A leucine sits at the very end of a helix in the target, an HTH hxlR-type domain-containing protein from Alphaproteobacteria, and the starting nanobody gathers several side chains around it. All structures and outcomes here are model predictions, and none has been checked by experiment.

Target sequence: MTYQPKRAPLEPCPVEEVLSIIGGKWKARILLLTSLGHETFSALGKMLPDAPDQVLATQLKALVDDGMLTKSAPTSVNGAGARYALTTDGQSMMTLLDSISDWGMARLEAKGHGWIPPGEKAA

Starting nanobody: QVQLVESGGALVQPGGSLRLSCAASGFISSDASERWYRQAPGKEREWVAGMIKQLGLYSYEDSVKGRFTISRDDARNTVYLQMNSLKPEDTAVYYCNVGSDDDYWGQGTQVTVSS

The predicted pose of the binder on its target:
Amino acid sequence: MTYQPKRAPLEPCPVEEVLSIIGGKWKARILLLTSLGHETFSALGKMLPDAPDQVLATQLKALVDDGMLTKSAPTSVNGAGARYALTTDGQSMMTLLDSISDWGMARLEAKGHGWIPPGEKAA
Amino acid sequence: QVQLVESGGALVQPGGSLRLSCAASGFISSDASERWYRQAPGKEREWVAGMIKQLGLYSYEDSVKGRFTISRDDARNTVYLQMNSLKPEDTAVYYCNVGSDDDYWGQGTQVTVSS
């Protein structure tokens, strides 16, 4: 009655590598907000109120581990939060996300859905 | 390499308006982010506003919402910060940043709000 895998794990393709980095509902949003200048856990949490704190922390750690963000140590004695910033790879990922967003927006509009981005629209 | 030059800072009275400019030399990707920061004497630099124009995304620090507007003129390769209803606590050196979180911070432009 011992479980045995039927085959070895698949070798990753380039698209799967990208999806492993930005997949899910939070990672792309986090990258967009960080790009706009929301650099702390508190600032990001304020902009993503539906993400539980434990989820946000896990997503940020994954983005740092995948090389999309850097995490700077706090400079305050009283434990001001760490600051996150896009790396060079993170910035190049933003170019890819822009293309993905354009494609996805056309499909959402065709379905009659509006998408409200995490930032503010121009007046 | 993009070089950035901030300008437009001045001494203004409370309630006044200014428009800051950030002229960029070189190419700026249409999907690049543009951000404004400020640093008051003796304080850490703080984020003020950010924009990803191609995505129509804009974001502002709470104390400036409704008063400040970030924008870009692609023809002039220039980023702006329109500042209205200025308050003494807006007094700072203002810096722009484009496309990365590199440590390049030019001289900035001084905004002073006082009676």
């Amino acid at each position: 009655m011992t479980y045995q895998p039927k085959r070895a794990p698949l070798e990753p393709c380039p698209v799967e590598e990208v999806l492993s980095i930005i997949g899910g509902k939070w990672k792309a949003r986090i990258l967009l907000l960080t790009s706009l200048g929301h650099e702390t856990f508190s600032a990001l949490g304020k902009m993503l109120p539906d993400a539980p704190d434990q989820v946000l922390a896990t997503q940020l750690k994954a983005l740092v581990d995948d090389g999309m963000l850097t995490k700077s140590a706090p400079t305050s004695v009283n434990g001001a939060g760490a600051r996150y910033a896009l790396t060079t790879d993170g910035q190049s990922m933003m170019t890819l996300l822009d293309s993905i967003s354009d494609w996805g927006m056309a499909r959402l509009e065709a379905k009659g859905h509006g998408w409200i981005p995490p930032g503010e629209k121009a007046a | 390499q993009v070089q950035l030059v901030e300008s437009g800072g001045a001494l203004v009275q409370p309630g006044g308006s200014l428009r800051l400019s950030c002229a960029a030399s070189g190419f700026i990707s249409s999907d690049a982010s543009e951000r404004w920061y400020r640093q008051a004497p003796g304080k850490e630099r703080e984020w003020v506003a950010g924009m990803i124009k191609q995505l129509g995304l804009y974001s502002y620090e709470d104390s400036v919402k409704g008063r400040f507007t970030i924008s870009r003129d692609d023809a002039r390769n220039t980023v702006y910060l329109q500042m209205n209803s200025l308050k003494p606590e807006d007094t700072a050196v203002y810096y722009c940043n484009v496309g990365s979180d590199d440590d390049y911070w030019g001289q900035g432009t001084q905004v002073t709000v006082s009676s």

Numbering runs sequentially along each chain, without an antibody scheme. That leucine is target L36, and it meets binder R35 in CDR1, W47 in the framework, and I52, L57 and S59 in CDR2. Each step mutates the incumbent, the best design so far, and is compared with it. Mutated positions always belong to the binder.

## Step 1: position 57

The mutation is L to I at position 57 in CDR2, where leucine rests against target L32, L36 and P117. Does the variant retain less affinity than the incumbent?

Prediction: Yes, it retains less, and the incumbent stays. No reliable pose emerges. Isoleucine branches closer to the backbone, which may fit poorly here.

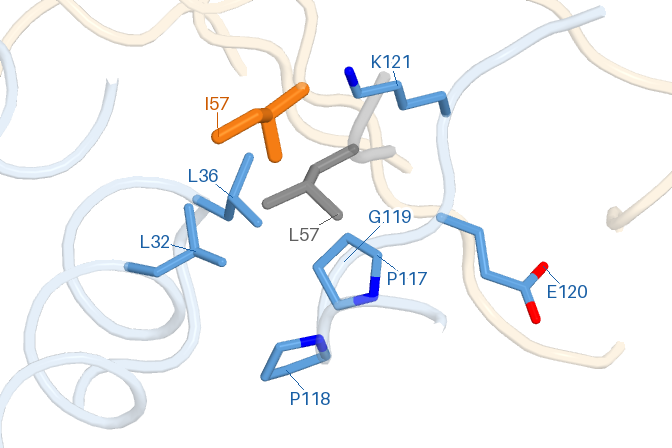
L to I at position 57 near target L32, L36 and P117, with the old side chain gray, the new one orange and target residues blue. Dashes in these pictures mark polar contacts in a single prediction; the text follows the consensus of the predictions, so the two can differ.

## Step 2: position 55

The mutation is L to F at position 55 in CDR2, where leucine touches only target D98. Is this bad news for binding?

Prediction: No, it is good news, and the variant becomes the incumbent. The ring keeps D98 and reaches target L32, M94 and L97, probably covering a nonpolar patch that leucine leaves open.

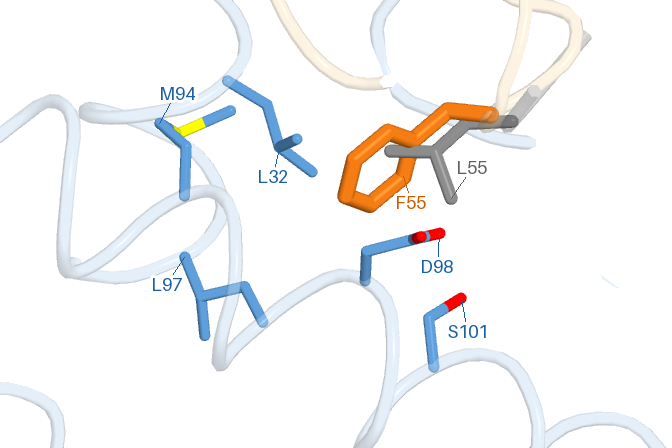
L to F at position 55, with target L32, M94, L97, D98 and S101.

## Step 3: position 54

The mutation is Q to S at position 54 in CDR2. In the incumbent, glutamine leans against target D98. How does the variant bind by comparison?

Prediction: It binds more tightly and is carried forward. Serine hydrogen-bonds to D98, and its short side chain may hold that bond with less loss of freedom than glutamine would.

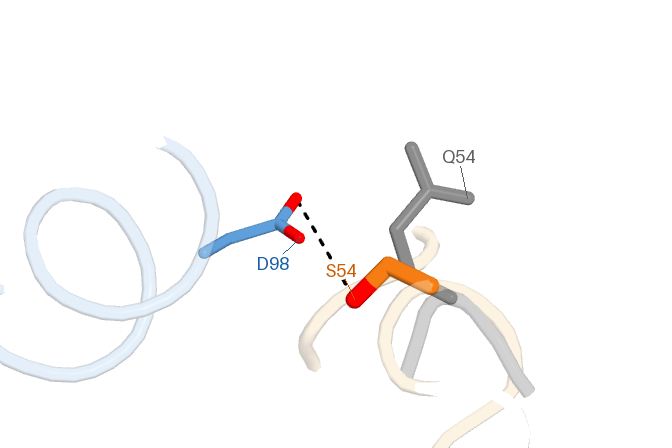
Q to S at position 54, with target D98.

## Step 4: position 31

The mutation is D to N at position 31 in CDR1. The aspartate hydrogen-bonds to target T95 and lies near the like charge of target D98. Does this weaken the interaction?

Prediction: No, it is essentially unaffected, and D31 stays. Asparagine keeps the bond to T95 and removes the charge, suggesting that the repulsion costs little.

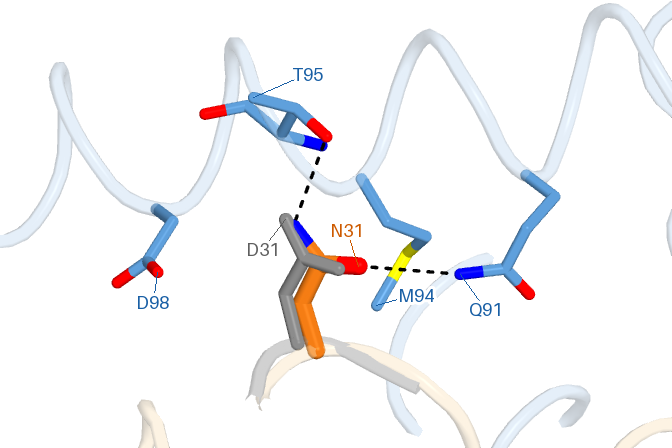
D to N at position 31, with target Q91, M94, T95 and D98.

## Step 5: position 50

The mutation is G to W at position 50 in CDR2, where glycine just grazes target L36. Does the variant retain less affinity?

Prediction: Yes, far less, and it is dropped. It has no dependable pose. The large ring probably claims space that L36 needs.

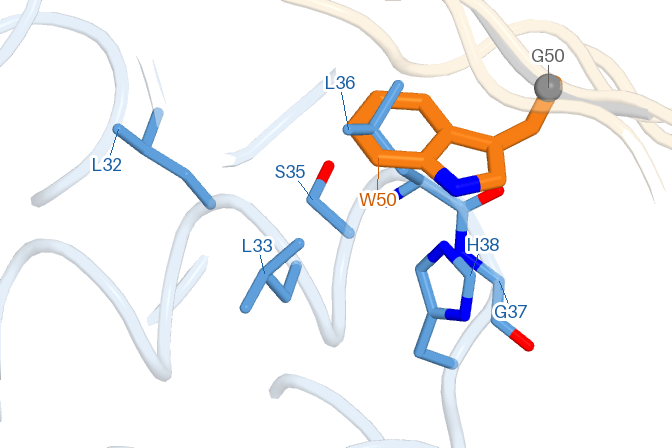
G to W at position 50, laid onto the incumbent's pose near target S35, L36 and G37.

## Step 6: positions 31, 59 and 100

The mutations are D to L at position 31, S to Q at position 59 and S to D at position 100 in CDR3. The old residues hydrogen-bond to target T95, hydrogen-bond to target H38 and touch target L86, respectively. Is this bad news for binding?

Prediction: Yes, it is, and the incumbent stays. Binder Q59 keeps the H38 bond and adds one to the target P118 backbone. However, binder L31 cannot hydrogen-bond to T95, D100 leaves L86, and W47 loses its packing against target L36. These losses may outweigh the gain.

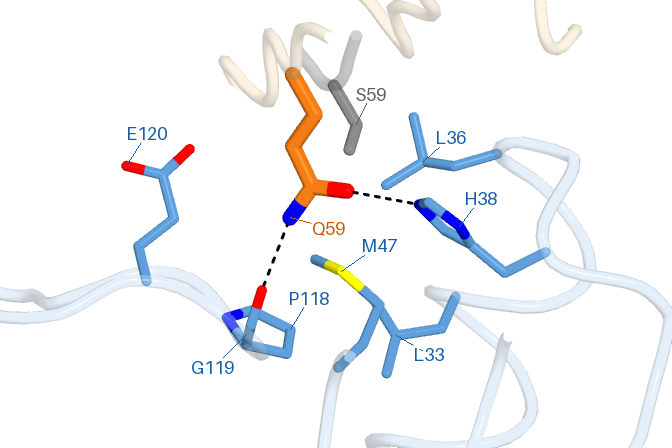
S to Q at position 59, with target L36, H38, P118 and E120.

## Step 7: positions 35, 54 and 100

The mutations are R to F at position 35, S to L at position 54 and S to T at position 100. The arginine forms a salt bridge with target E39, while the serines bond to target D98 and touch target L86, respectively. How does the variant bind?

Prediction: It binds far more weakly and is dropped. No trustworthy pose appears. Offering nonpolar side chains to acidic partners is a plausible cause, though no mutation is isolated.

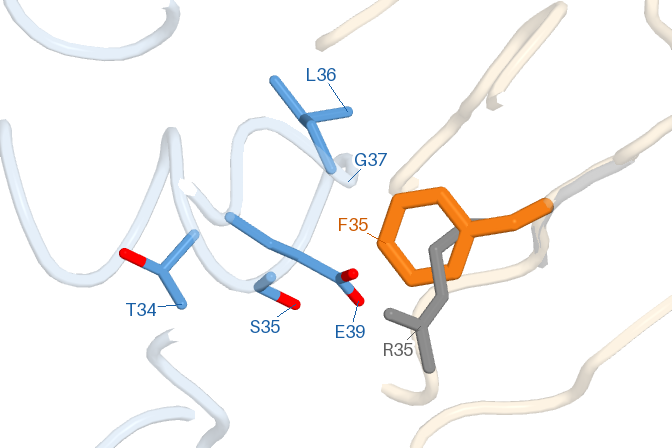
R to F at position 35, laid onto the incumbent's pose near target L36, G37 and E39.

## Step 8: position 57

The mutation is L to S at position 57, where leucine contacts target L32, L36 and P117. Does this weaken the interaction?

Prediction: No, it is about the same, and the incumbent stays. Serine touches only L36, while binder I52 gains target S35 and binder E44 gains target V77. Since serine is tolerated, isoleucine's trouble seems more a matter of shape than of lost contact.

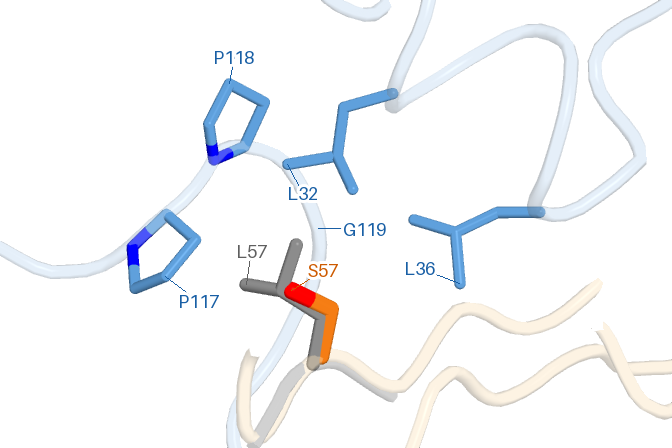
L to S at position 57, with target L32, L36 and P117.

## Step 9: positions 31, 35 and 59

The mutations are D to N at position 31, R to Y at position 35 and S to D at position 59. The old residues pair with target T95, E39 and H38, respectively. Does the variant retain less affinity?

Prediction: Yes, far less, with no reliable pose, and it is dropped. Binder N31 is harmless alone, so suspicion falls on the lost salt bridge to E39 or the new charge at position 59.

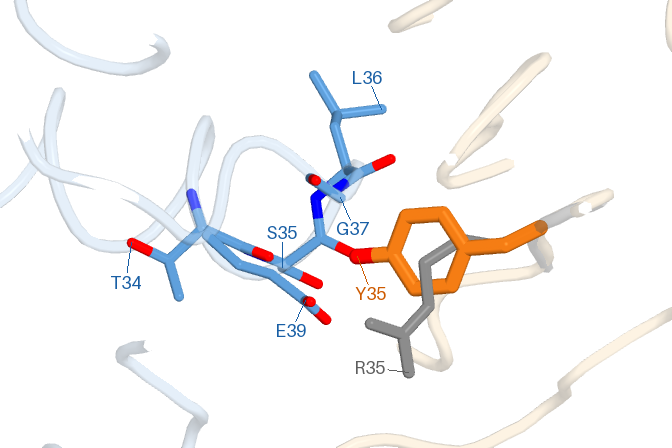
R to Y at position 35, laid onto the incumbent's pose near target S35, L36 and E39.

## Step 10: position 58

The mutation is Y to K at position 58 in CDR2. The tyrosine lies against target K121 and A122, and its backbone hydrogen-bonds to that of target E120. Is this bad news for binding?

Prediction: It is neither good nor bad, and Y58 stays. Lysine makes no lasting contact, while binder E44 gains a hydrogen bond to target T75. This grip on the target's tail may be dispensable.

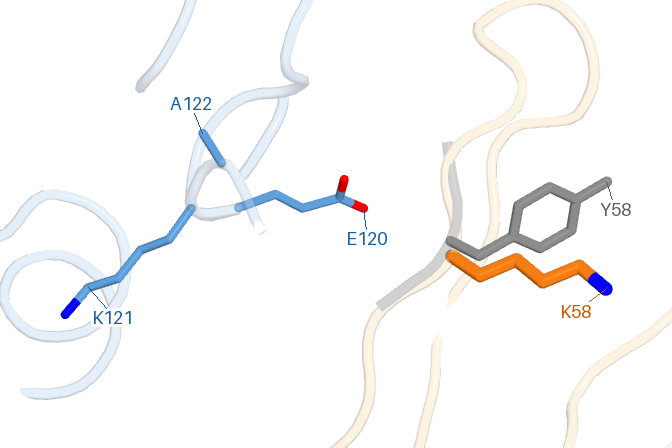
Y to K at position 58, with target E120, K121 and A122.

## Step 11: positions 57, 99 and 102

The mutations are L to M at position 57 and, in CDR3, G to L at position 99 and D to G at position 102. The leucine touches target L32, L36 and P117, and the glycine has no steady partner. The aspartate forms a salt bridge with target R83 but sits near acidic target E39. How does the variant bind?

Prediction: It binds more tightly, and all three mutations are carried forward. Binder M57 adds target P118, L99 brushes target L86 and Q91, and G102 gives up both attraction and repulsion. Framework Y60 and T69 now reach target E120 and A123, though binder F55 loses target M94. Methionine's flexible reach may help, but the credit cannot be divided.

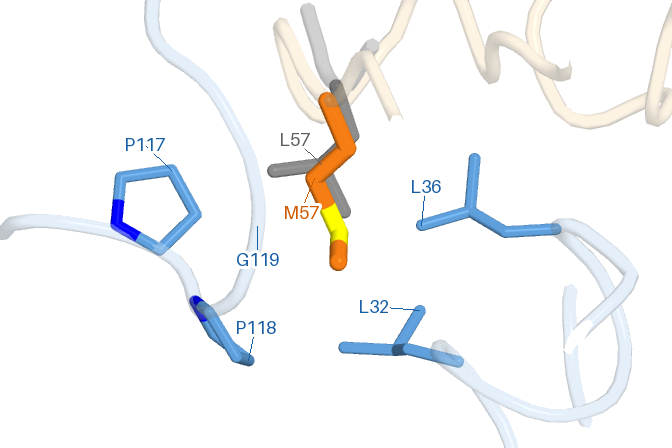
L to M at position 57, with target L32, L36, P117 and P118.

## Step 12: position 31

The mutation is again D to N at position 31. The aspartate now bonds to both side chain and backbone of target T95, still close to target D98. Does this weaken the interaction?

Prediction: No, it is essentially unaffected, and D31 stays. Asparagine hydrogen-bonds to T95 and D98 but loses the backbone bond, apparently an even trade.

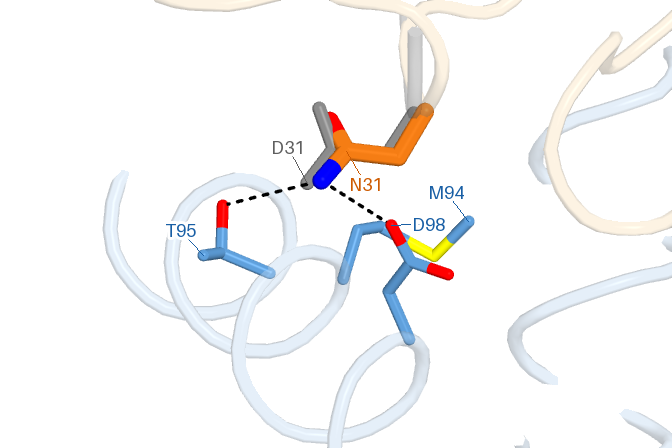
D to N at position 31, with target M94, T95 and D98.

## Step 13: positions 30, 35 and 54

The mutations are S to R at position 30 in CDR1, R to T at position 35 and S to H at position 54. Binder S30 skims target D98, and S54 bonds to it. Binder R35 engages the target's S35 backbone, L36 and E39. Does the variant retain less affinity?

Prediction: Yes, it retains less and is dropped. Binder R30 forms salt bridges, and H54 hydrogen bonds, with target D98 and D102. Yet binder T35 only grazes target L36, and W47 loses its packing there. The new bonds may not repay the losses around L36 and E39.

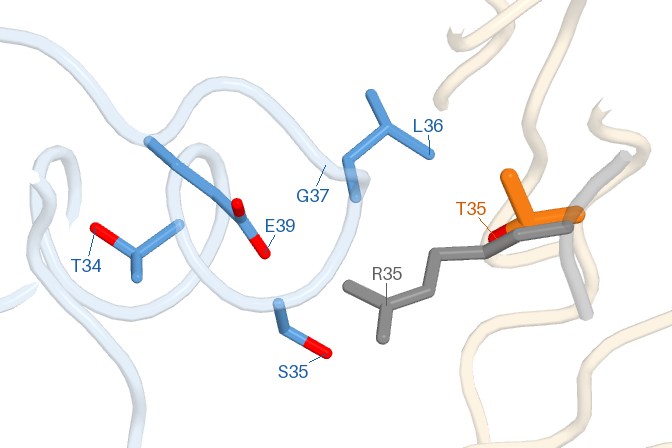
R to T at position 35, with target S35, L36 and E39.

## Step 14: position 33

The mutation is S to L at position 33 in CDR1, where serine hydrogen-bonds to the side chain and backbone of target S35. Is this bad news for binding?

Prediction: Yes, very bad news, and S33 stays. Leucine touches target S35 without bonding, while binder D31 loses some hold on target T95 and binder R35 slips off target L36. A small hydroxyl probably both satisfies this polar spot and lets CDR1 sit close.

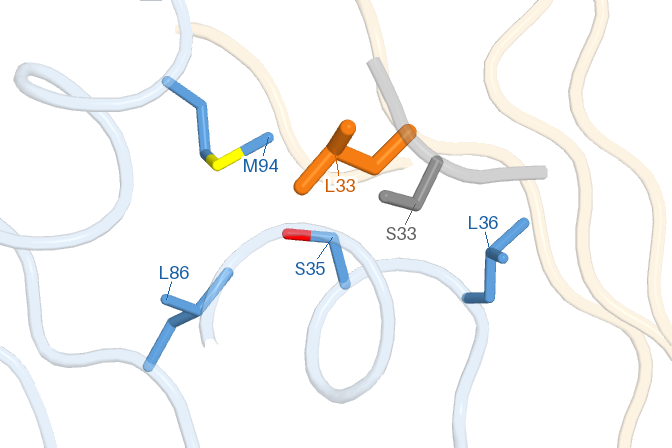
S to L at position 33, with target S35, L36, L86 and M94.

## Step 15: position 55

The mutation is F to Y at position 55, where the ring lies against target L32, L97, D98 and S101. How does the variant bind?

Prediction: It binds more weakly, and F55 stays. Tyrosine keeps those neighbours and adds hydrogen bonds to the backbone of target M94, L97 and D98, while binder T69 loses target A123. The contacts do not readily explain the decline, although burying a hydroxyl may cost more than its bonds return.

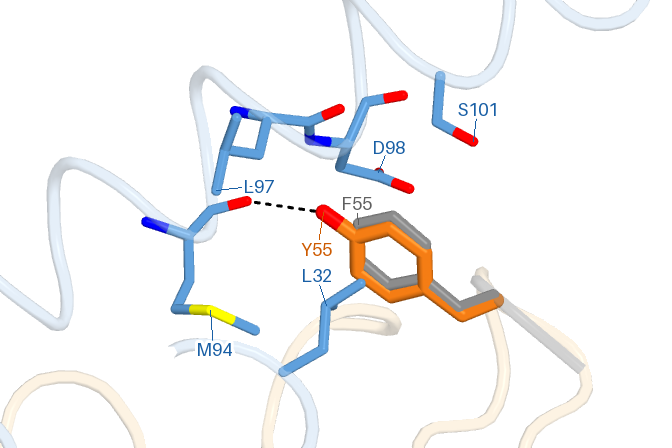
F to Y at position 55, with target L32, M94, L97, D98 and S101.

## Step 16: positions 33, 59 and 100

The mutations are S to N at position 33, S to A at position 59 and S to T at position 100. The serines bond to target S35, bond to target H38 and skim target Q91, respectively. Does this weaken the interaction?

Prediction: Yes, greatly, and the incumbent stays. Binder N33 bonds to the side chain of target S35, but neither it nor binder R35 holds that residue's backbone. Binder A59 touches H38 without bonding, and T100 changes little. The thinner hydrogen-bond network is a likely cause.

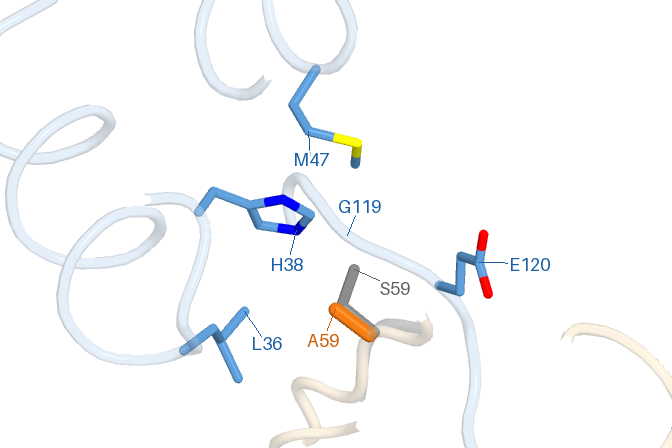
S to A at position 59, with target L36, H38 and M47.

## Step 17: positions 33, 50 and 100

The mutations are S to E at position 33, G to V at position 50 and S to G at position 100. Binder S33 bonds to target S35, while G50 and S100 lightly touch target L36 and Q91, respectively. Does the variant retain less affinity?

Prediction: Yes, far less, and it is dropped. No credible pose emerges. Crowding at position 33, position 50 or both would fit the earlier single mutations.

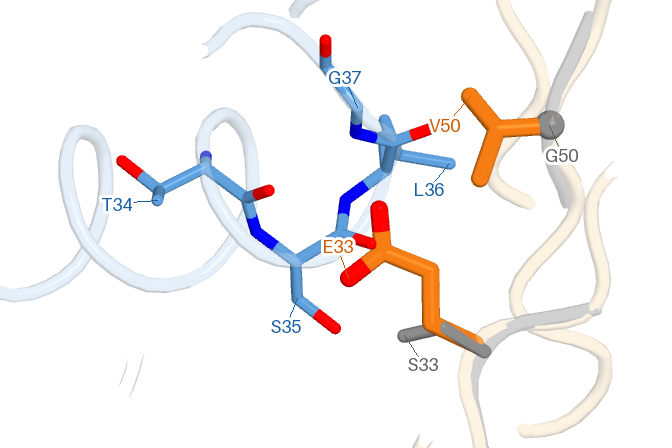
S to E at position 33 and G to V at position 50, laid onto the incumbent's pose near target S35 and L36.

## Step 18: positions 55, 57 and 58

The mutations are F to P at position 55, M to L at position 57 and Y to F at position 58. Binder F55 covers the patch around target L32 and L97, M57 spans target L32, L36, P117 and P118, and Y58 holds target E120 and A122. Is this bad news for binding?

Prediction: Yes, very bad news, and the incumbent stays. Binder P55 touches only target D98, L57 moves from L36 toward the target's tail, and F58 keeps the backbone bond to E120. Proline may both uncover the patch and reshape CDR2, though its share is uncertain.

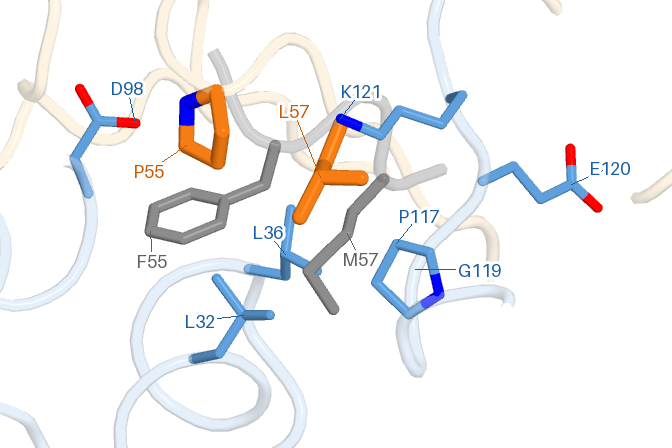
M to L at position 57 and F to P at position 55, with target L32, L36, D98 and P117.

## Step 19: positions 55, 58 and 100

The mutations are F to H at position 55, Y to I at position 58 and S to L at position 100. Binder F55 contacts target L32, L97, D98 and S101, Y58 holds target E120 and A122, and S100 skims target Q91. How does the variant bind?

Prediction: It binds far more weakly and is dropped. Binder H55 keeps its neighbours except S101, I58 loses the backbone bond to E120, and L100 still only skims Q91. A polar ring against leucines may be costly, but the other mutations could contribute.

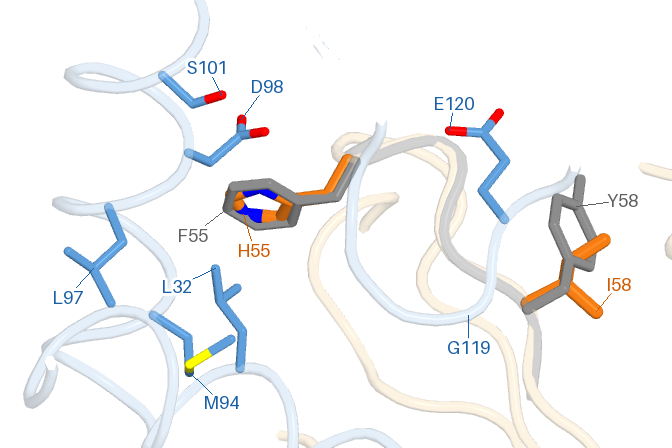
F to H at position 55 and Y to I at position 58, with target L32, L97, D98 and E120.

## The best design

The best design is the variant from step 11, carrying S54, F55, M57, L99 and G102. It is predicted to bind far better than the starting nanobody, with moderate confidence in the modelled interface.

Final sequence: QVQLVESGGALVQPGGSLRLSCAASGFISSDASERWYRQAPGKEREWVAGMIKSFGMYSYEDSVKGRFTISRDDARNTVYLQMNSLKPEDTAVYYCNVLSDGDYWGQGTQVTVSS

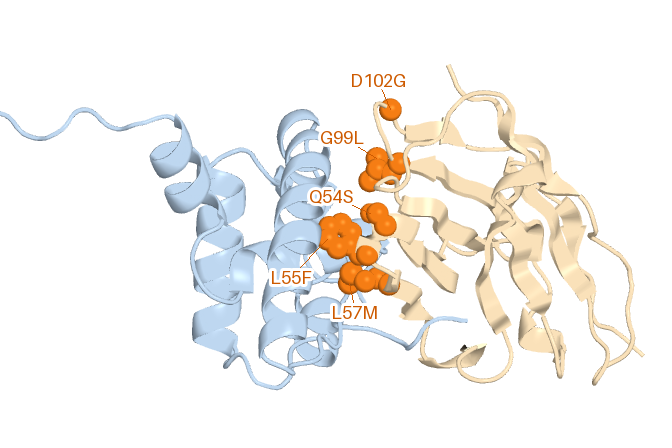
The final complex, with the target pale blue, the binder pale orange and side chains that differ from the start as orange spheres.

## What this target wants

The predictions favor a close fit around target S35 and L36, with a small hydrogen-bonding serine at binder position 33 and glycine at 50. They also appear to favor binder R35 facing target E39 and S59 facing target H38, although both are only ever changed alongside other positions. Binder W47 and I52 cradle target L36, and framework Y37, D62 and K65 pair with target E39, K46 and E120, but none of these is varied.

Next to target L32, L97 and D98, the predictions favor a nonpolar phenylalanine ring at binder position 55 and a short hydrogen-bond donor at 54. Methionine at 57 is favored together with L99 and G102. There is latitude for asparagine at 31, and the earlier incumbent tolerates serine at 57 or lysine at 58.

The predictions disfavor bulk at binder positions 33 and 50, isoleucine at 57 and a hydroxyl on the ring at 55. They also disfavor combinations that give up the salt bridge to target E39, even when new polar contacts form elsewhere.